Q: What is the target, and where does the binder sit on it?

A: It is the bacterial quinol monooxygenase YgiN. The site spans a helical stretch and the neighbouring strands, offering both hydrophobic side chains and exposed backbone. All structures and binding effects here are computed, not measured, and may be mistaken.

Q: The target sequence is: MTIPLVAIFVAKPGAEEKLETLFRGAIATTLKEEGCISYQLNRDLDQPRRFVWTEEWESRELLDKHIAAPHITALLTEIPDLVESAEVIPLGKIDGGAA

The starting minibinder, 78 residues long, is: SNRDVNQARFIRILLGVLAIAAEEYIESGGDEKKRKELKKVNKKYKKFFKEQSKKFKFSDELLRDIDDLVSFVEKLVA

In silico complex, binder last:
């Protein structure tokens, strides 16, 4: 069963553009990774400093491999300068979805 | 407290990043470029972990793991 994931990052005040630029830089490489089903960067419509990743991975093992990938670990070394908080929430599907 | 747990989970991801960087430096046999980068990352992470521990309630175990790894890397790149 595939693994949905939500990651929530709240940018420090004034770091919104720099954080978005950093995040945009990860998209093309991640979309080519084994097991990446989807990898979407979103902005909270009501909270302009809040970014939300909505992702789906073929397995937990392939998700864990992604988190340890060089382009992601390099990105994560920059995160402390740009964010005040983050949540990474791997999920198990229960029910629903569009036909 | 669910926010504390979620934030602690993220902190453990960052500890993993720091550990990988330290391992790469050790495996390089002391490469000077890797030493300087590791020192820079460790300093940045130490500051971030301190700020986060003021905002969130982290377990004593997590606080010890942070201190142990940060201190180990400080000695490694001294």
């Amino acid at each position: 069963m595939t693994i949905p994931l939500v990651a929530i990052f709240v940018a420090k005040p004034g770091a919104e553009e720099k954080l978005e630029t950093l995040f945009r830089g990860a998209i093309a490489t991640t979309l080519k990774e084994e097991g990446c089903i989807s990898y979407q960067l979103n902005r909270d419509l009501d909270q302009p400093r809040r970014f939300v990743w909505t992702e789906e991975w073929e397995s937990r093992e392939l998700l864990d491999k992604h988190i340890a990938a060089p382009h992601i670990t390099a990105l994560l070394t920059e995160i402390p300068d740009l964010v005040e908080s983050a949540e990474v929430i791997p999920l198990g599907k229960i029910d629903g979805g569009a036909a | 407290s669910n926010r504390d747990v979620n934030q602690a989970r993220f902190i453990r991801i960052l500890l993993g990043v720091l550990a990988i960087a330290a391992e790469e430096y050790i495996e390089s046999g002391g490469d000077e470029k890797k030493r300087k980068e590791l020192k820079k990352v460790n300093k940045k992470y130490k500051k971030f972990f301190k700020e986060q521990s003021k905002k969130f309630k982290f377990s004593d175990e997590l606080l010890r793991d942070i201190d142990d790894l940060v201190s180990f890397v400080e000695k490694l790149v001294a």

How do they meet?

A: The binder's first helix lays F10, I13, L14 and V17 against the target, while its second runs past target T77, P80 and E84. Each round alters the current lead, the best design so far, and replacements are kept only if they improve on it.

Q: What happens with I13N and K55H?

A: Predicted binding is much weaker. Binder I13 rests against target V88, whereas asparagine only grazes target I67. In the second helix, H55 loses lysine's faint contact with target E84. Putting a polar amide on a hydrophobic patch is a plausible cost, though the pair cannot be separated.

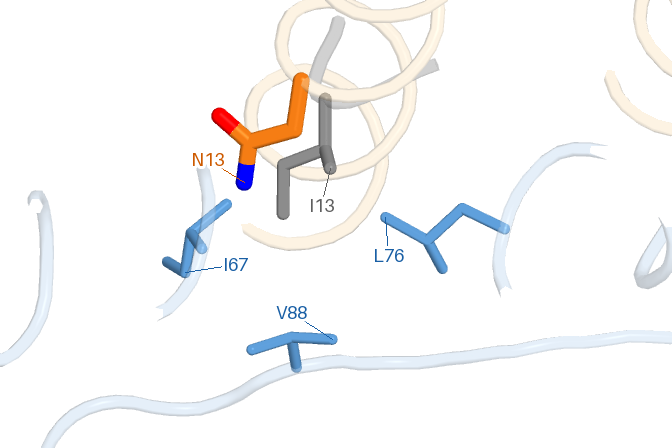
I13N near target I67, L76 and V88, with the old side chain gray, the new one orange and target residues blue. In every panel, a dashed line is a polar contact in that particular model; the discussion ignores those that don't recur across predictions.

Q: And R3A with F10R?

A: That scores far below the current lead. Binder R3 merely brushes target E87, but F10 nestles among target F9, L76, I79 and A86. The variant has no reliable placement, probably because that hydrophobic hollow accommodates a charge poorly.

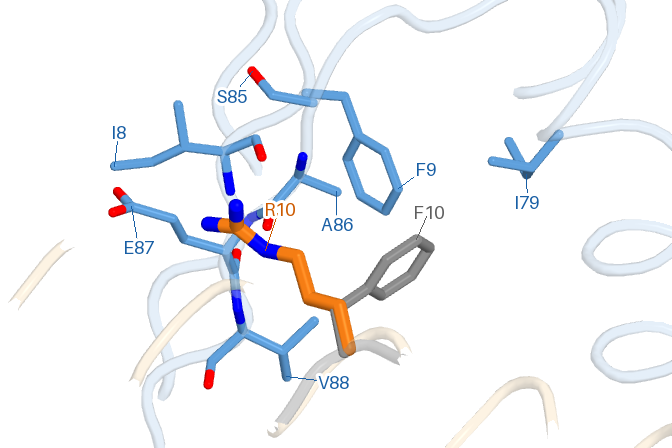
F10R laid onto the earlier design's pose, near target F9, I79, A86 and V88.

Q: How do N6T and V41A fare?

A: They bring a large predicted loss. In the first helix, position 6 trades a hydrogen bond to target E87 for contact with target P90. In the second, alanine no longer reaches target T77 as valine does. Binder F10 also slips from target F9 and I79 toward V88, suggesting that the disturbance spreads.

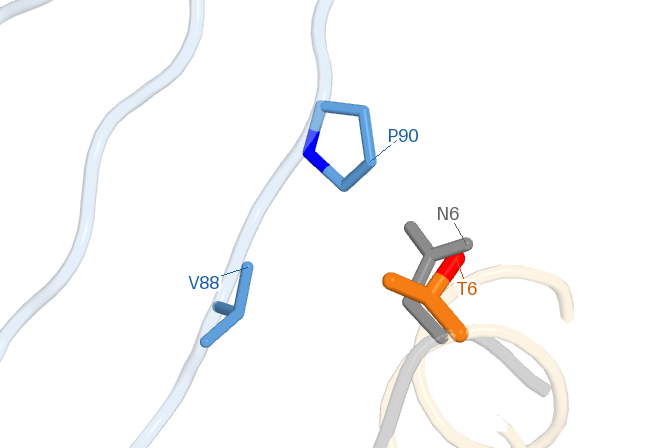
N6T near target V88 and P90, with the old binder laid onto the new pose.

Q: What if N6T comes with Y45D?

A: Computed binding goes down sharply. Binder Y45, in the second helix, lies against target T77 and P80 and hydrogen-bonds to the backbone of target L76. The new arrangement is uncertain, but a short, charged aspartate seems a poor substitute for that ring. N6T may contribute too.

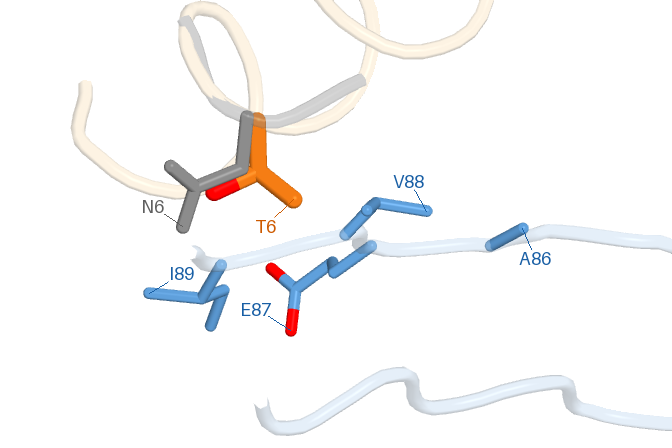
N6T laid onto the earlier design's pose, beside target A86, E87, V88 and I89.

Q: What about N6V and V41R?

A: Predicted binding is far weaker. Binder V6 touches target E87 but cannot keep asparagine's hydrogen bond. Binder R41 gains a hydrogen bond to target T77, while binder K44 loses its own to that residue's backbone. A new bond need not mean a net benefit.

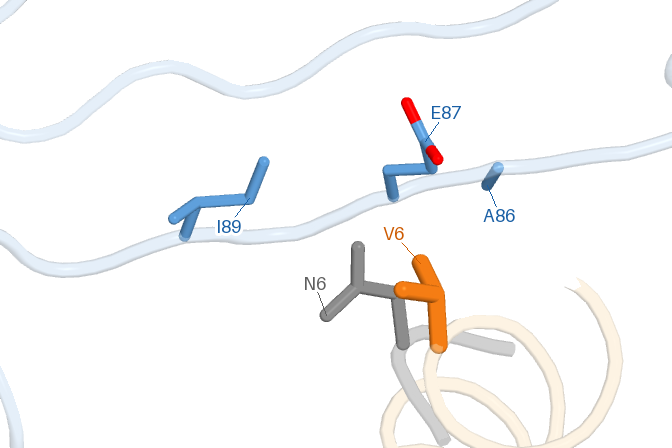
N6V beside target A86, E87 and I89.

Q: What do R9M and K44H do?

A: The predicted loss is large. Binder R9's hydrogen bond to the target V88 backbone gives way to a glancing contact with target R60. Binder K44 forms salt bridges with target E78 and D81 and bonds to the T77 backbone; histidine keeps only D81, through a hydrogen bond and packing. The binder shifts as well. A long, positive side chain probably suits this acidic patch better.

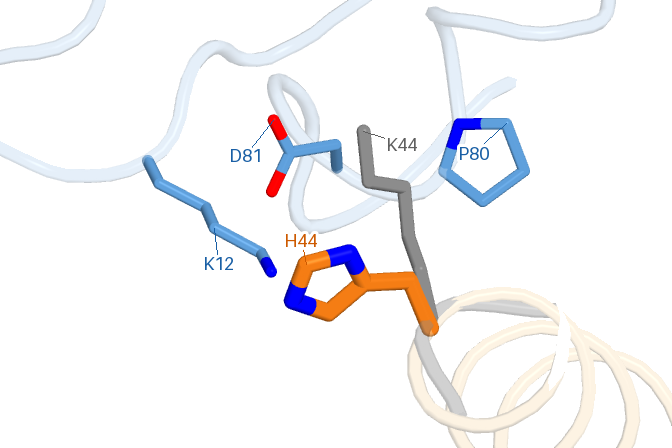
K44H near target K12, P80 and D81, with the old binder laid onto the new pose.

Q: And V5E with S53T?

A: Computed binding is about level, so the starting design stays. Neither position holds a lasting target contact before or after. Binder R9 loses its bond to the target V88 backbone at no evident cost.

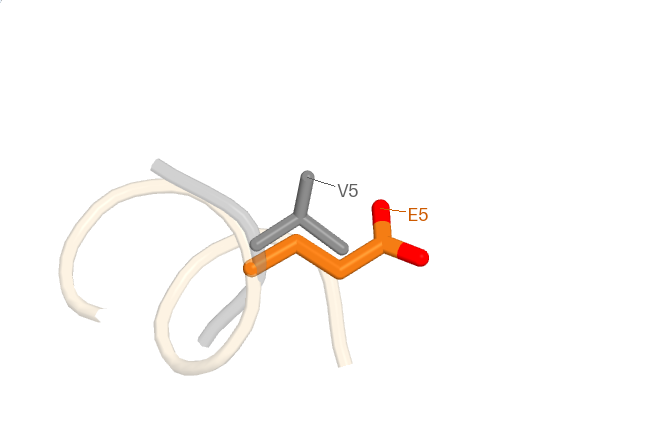
V5E, with no target residue close enough to be drawn.

Q: How does the round with R3H and V17E go?

A: It scores far below the current lead. Binder V17 sits against target T73 and L76, while R3 is peripheral. No dependable pose emerges, but placing a carboxylate against leucine is the likelier problem.

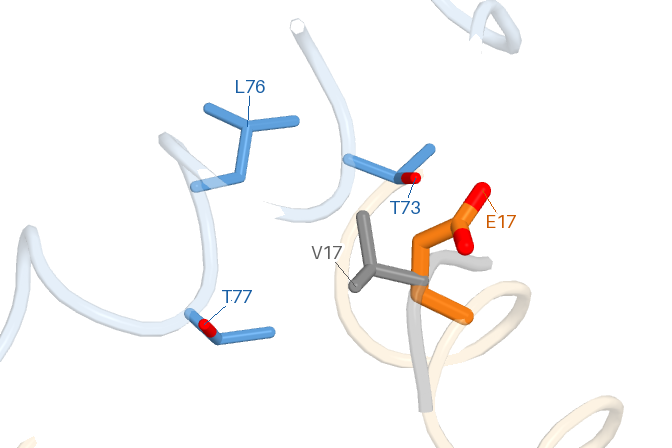
V17E beside target T73, L76 and T77.

Q: What comes of R9K and F48M?

A: Predicted binding is weaker. Lysine loses arginine's hydrogen bond to the target V88 backbone. In the second helix, methionine still meets target P80, though a flat ring may fit proline better. Either replacement could be responsible.

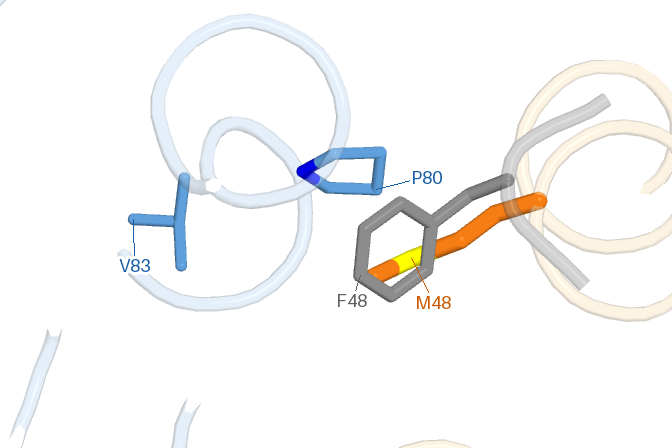
F48M beside target P80 and V83.

Q: What about F48Y and F56L?

A: This is a predicted gain, and the variant becomes the current lead. Tyrosine keeps the ring against target P80, while loop position 56 gives up a faint touch on target S85. Elsewhere, binder N6 gains a backbone-to-backbone hydrogen bond with target V88, and binder R3 and Q7 settle against target E87, Q7 losing its bond to target A86. The first helix may be seating better.

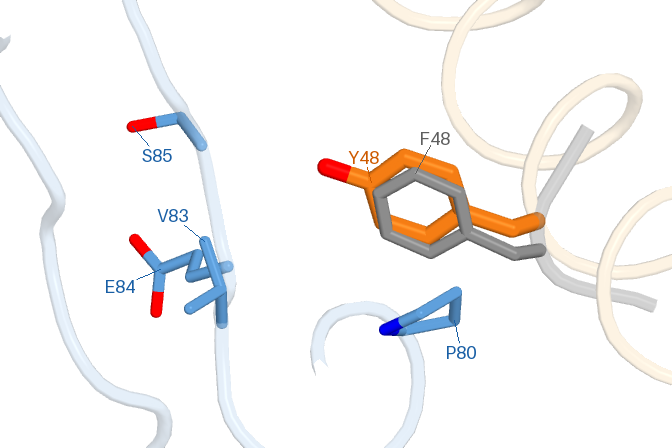
F48Y beside target P80, V83, E84 and S85.

Q: And A21M with Y48F?

A: Computed binding goes up, so the current lead now carries M21 and L56, with F48 restored. In the first helix, methionine just reaches target T77, where alanine has no stable contact. Phenylalanine meets target V83 as well as P80, and binder K55 gains a hydrogen bond to the target E84 backbone. Closer hydrophobic packing may help, but neither replacement is isolated.

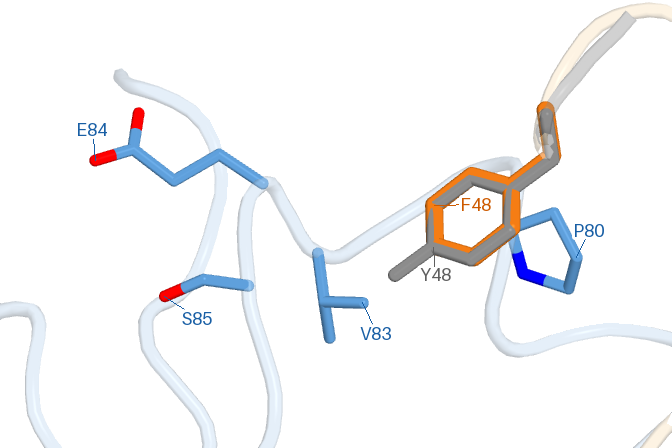
Y48F beside target P80, V83, E84 and S85.

Q: How do Q7M and F10W compare?

A: They score far below the current lead. Methionine loses glutamine's contact with target E87. Tryptophan touches the same hollow as phenylalanine, yet binder N6 and R9 both lose their hydrogen bonds to the target V88 backbone. The bigger ring may wedge the helix away from the strand.

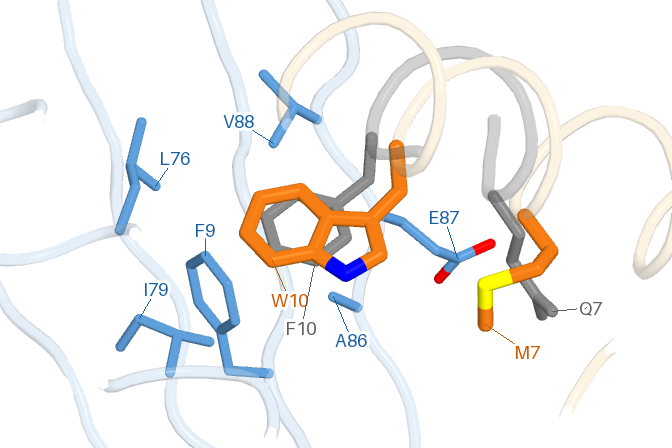
F10W and Q7M among target F9, L76, I79, A86, E87 and V88.

Q: What happens with Q7L and Q52M?

A: Predicted binding is essentially unchanged, and neither is kept. Leucine only skims target A86 and E87, where glutamine rests on E87. In the second helix, M52 exchanges a hydrogen bond to the target E84 backbone for packing against that residue. Neither amide appears essential.

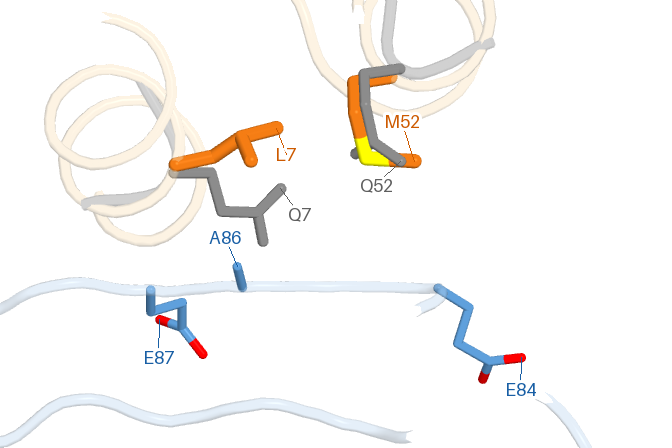
Q7L and Q52M near target E84, A86 and E87.

Q: And V17E paired with F48L?

A: Computed binding goes down steeply. Binder E17 keeps valine's neighbours and adds a hydrogen bond to target T73, which may not repay the cost of stripping water from a charge beside target L76. Binder L48 holds target P80 but loses V83, and binder K55 loses its bond to target E84.

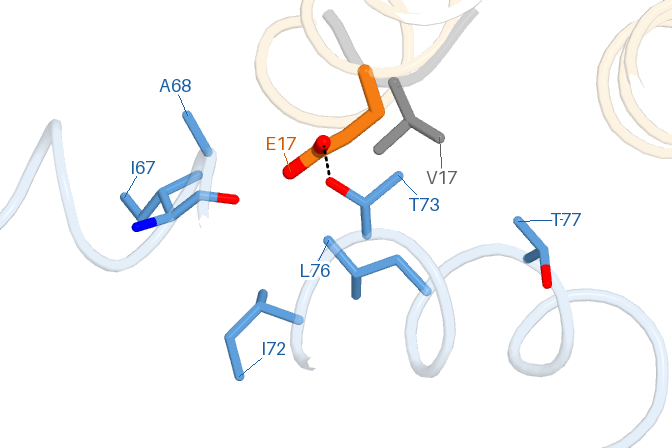
V17E among target I67, A68, I72, T73, L76 and T77.

Q: What do R9K and Y45F give?

A: They score about even with the current lead, which stays. Binder K9 loses the bond to target V88 and only grazes V88 and P90. Binder F45 lacks the hydroxyl that bonds to target L76 but still covers T77 and P80, so the ring seems to matter most. Tolerance of R9K also points to F48M in the earlier loss, although the lead has since changed.

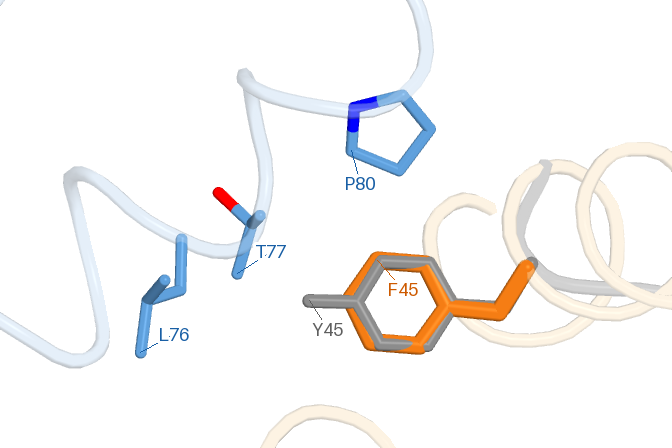
Y45F beside target L76, T77 and P80.

Q: How about R3N and N6G?

A: Computed binding holds roughly steady, and neither is carried forward. Both positions lose contact with target E87, and glycine also loses target I89, but its backbone hydrogen bond to target V88 survives. Asparagine's side chain thus looks dispensable. The earlier losses with threonine and valine could reflect their branching, which is awkward in helices, or the accompanying replacements.

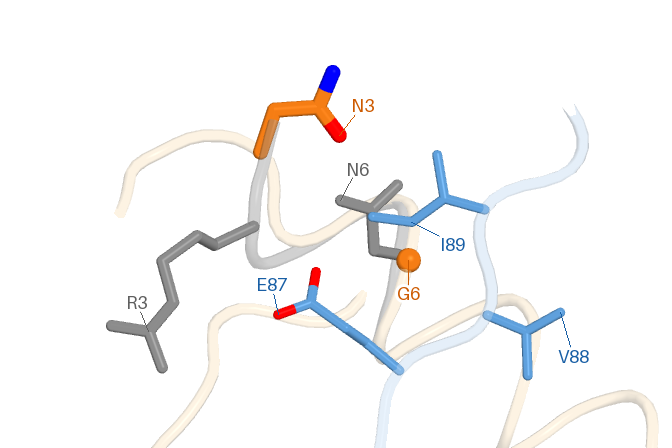
N6G and R3N near target E87, V88 and I89.

Q: What follows from F10H and F48G?

A: There is a large predicted loss. Binder F10 fills the hydrophobic hollow and F48 covers target P80 and V83; the variant cannot be placed with confidence. Histidine is more polar and glycine has no side chain, so both patches probably suffer.

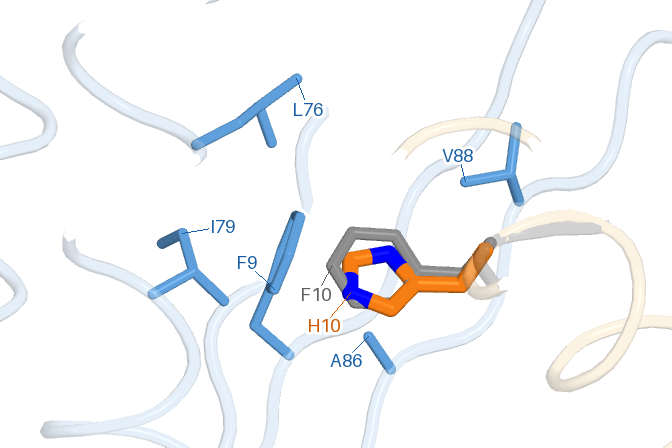
F10H laid onto the earlier design's pose, among target F9, L76, I79, A86 and V88.

Q: And Q7N with E23A?

A: Predicted binding hardly moves, so the current lead stands. Position 7 swaps packing against target E87 for a hydrogen bond to the target A86 backbone, perhaps an even trade. Position 23, in the first helix, has no persistent target contact either way.

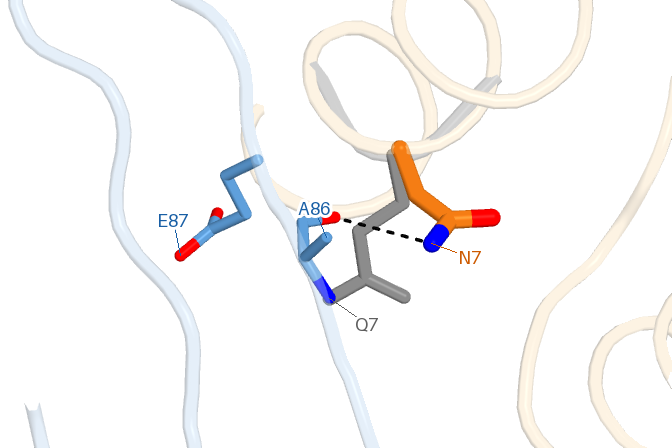
Q7N beside target A86 and E87.

Q: Which design is best overall?

A: The one carrying A21M and F56L scores far above the start, with a confidently predicted interface. Neither new side chain makes much target contact, so their direct contacts do not explain the gain. Its sequence is: SNRDVNQARFIRILLGVLAIMAEEYIESGGDEKKRKELKKVNKKYKKFFKEQSKKLKFSDELLRDIDDLVSFVEKLVA

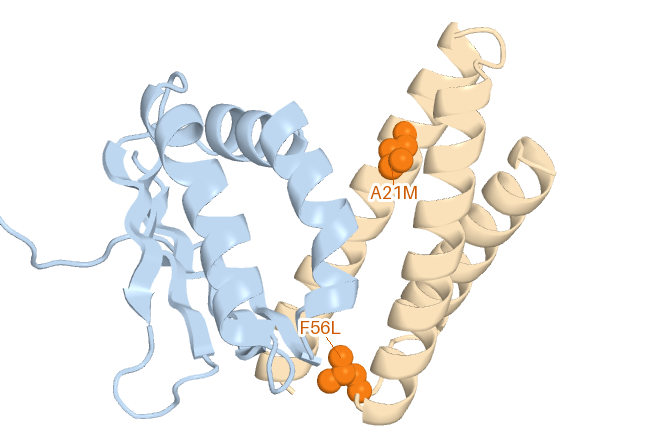
The whole final complex, with the target pale blue, the binder pale orange and the side chains changed by A21M and F56L as orange spheres.

Q: What does this target want from a binder?

A: The predictions favor a hydrophobic centre edged by hydrogen bonds to the target backbone, especially at V88 and E84. Because replacements come in pairs, individual roles are inferred. On the binder's first helix, the preference is for phenylalanine at 10, flanked by nonpolar I13 and V17. On the second, it is for valine at 41, lysine at 44 near target D81, and rings around target P80: tyrosine or phenylalanine at 45 and preferably phenylalanine at 48. M21 and L56 are worth keeping together, while binder positions 3, 5, 7, 23, 52 and 53 tolerate some change.

The predictions disfavor charge, polarity or extra bulk at binder position 10, asparagine at 13, acids at 17 or 45, histidine at 44, loss of the ring at 48 and, less certainly, threonine or valine at 6.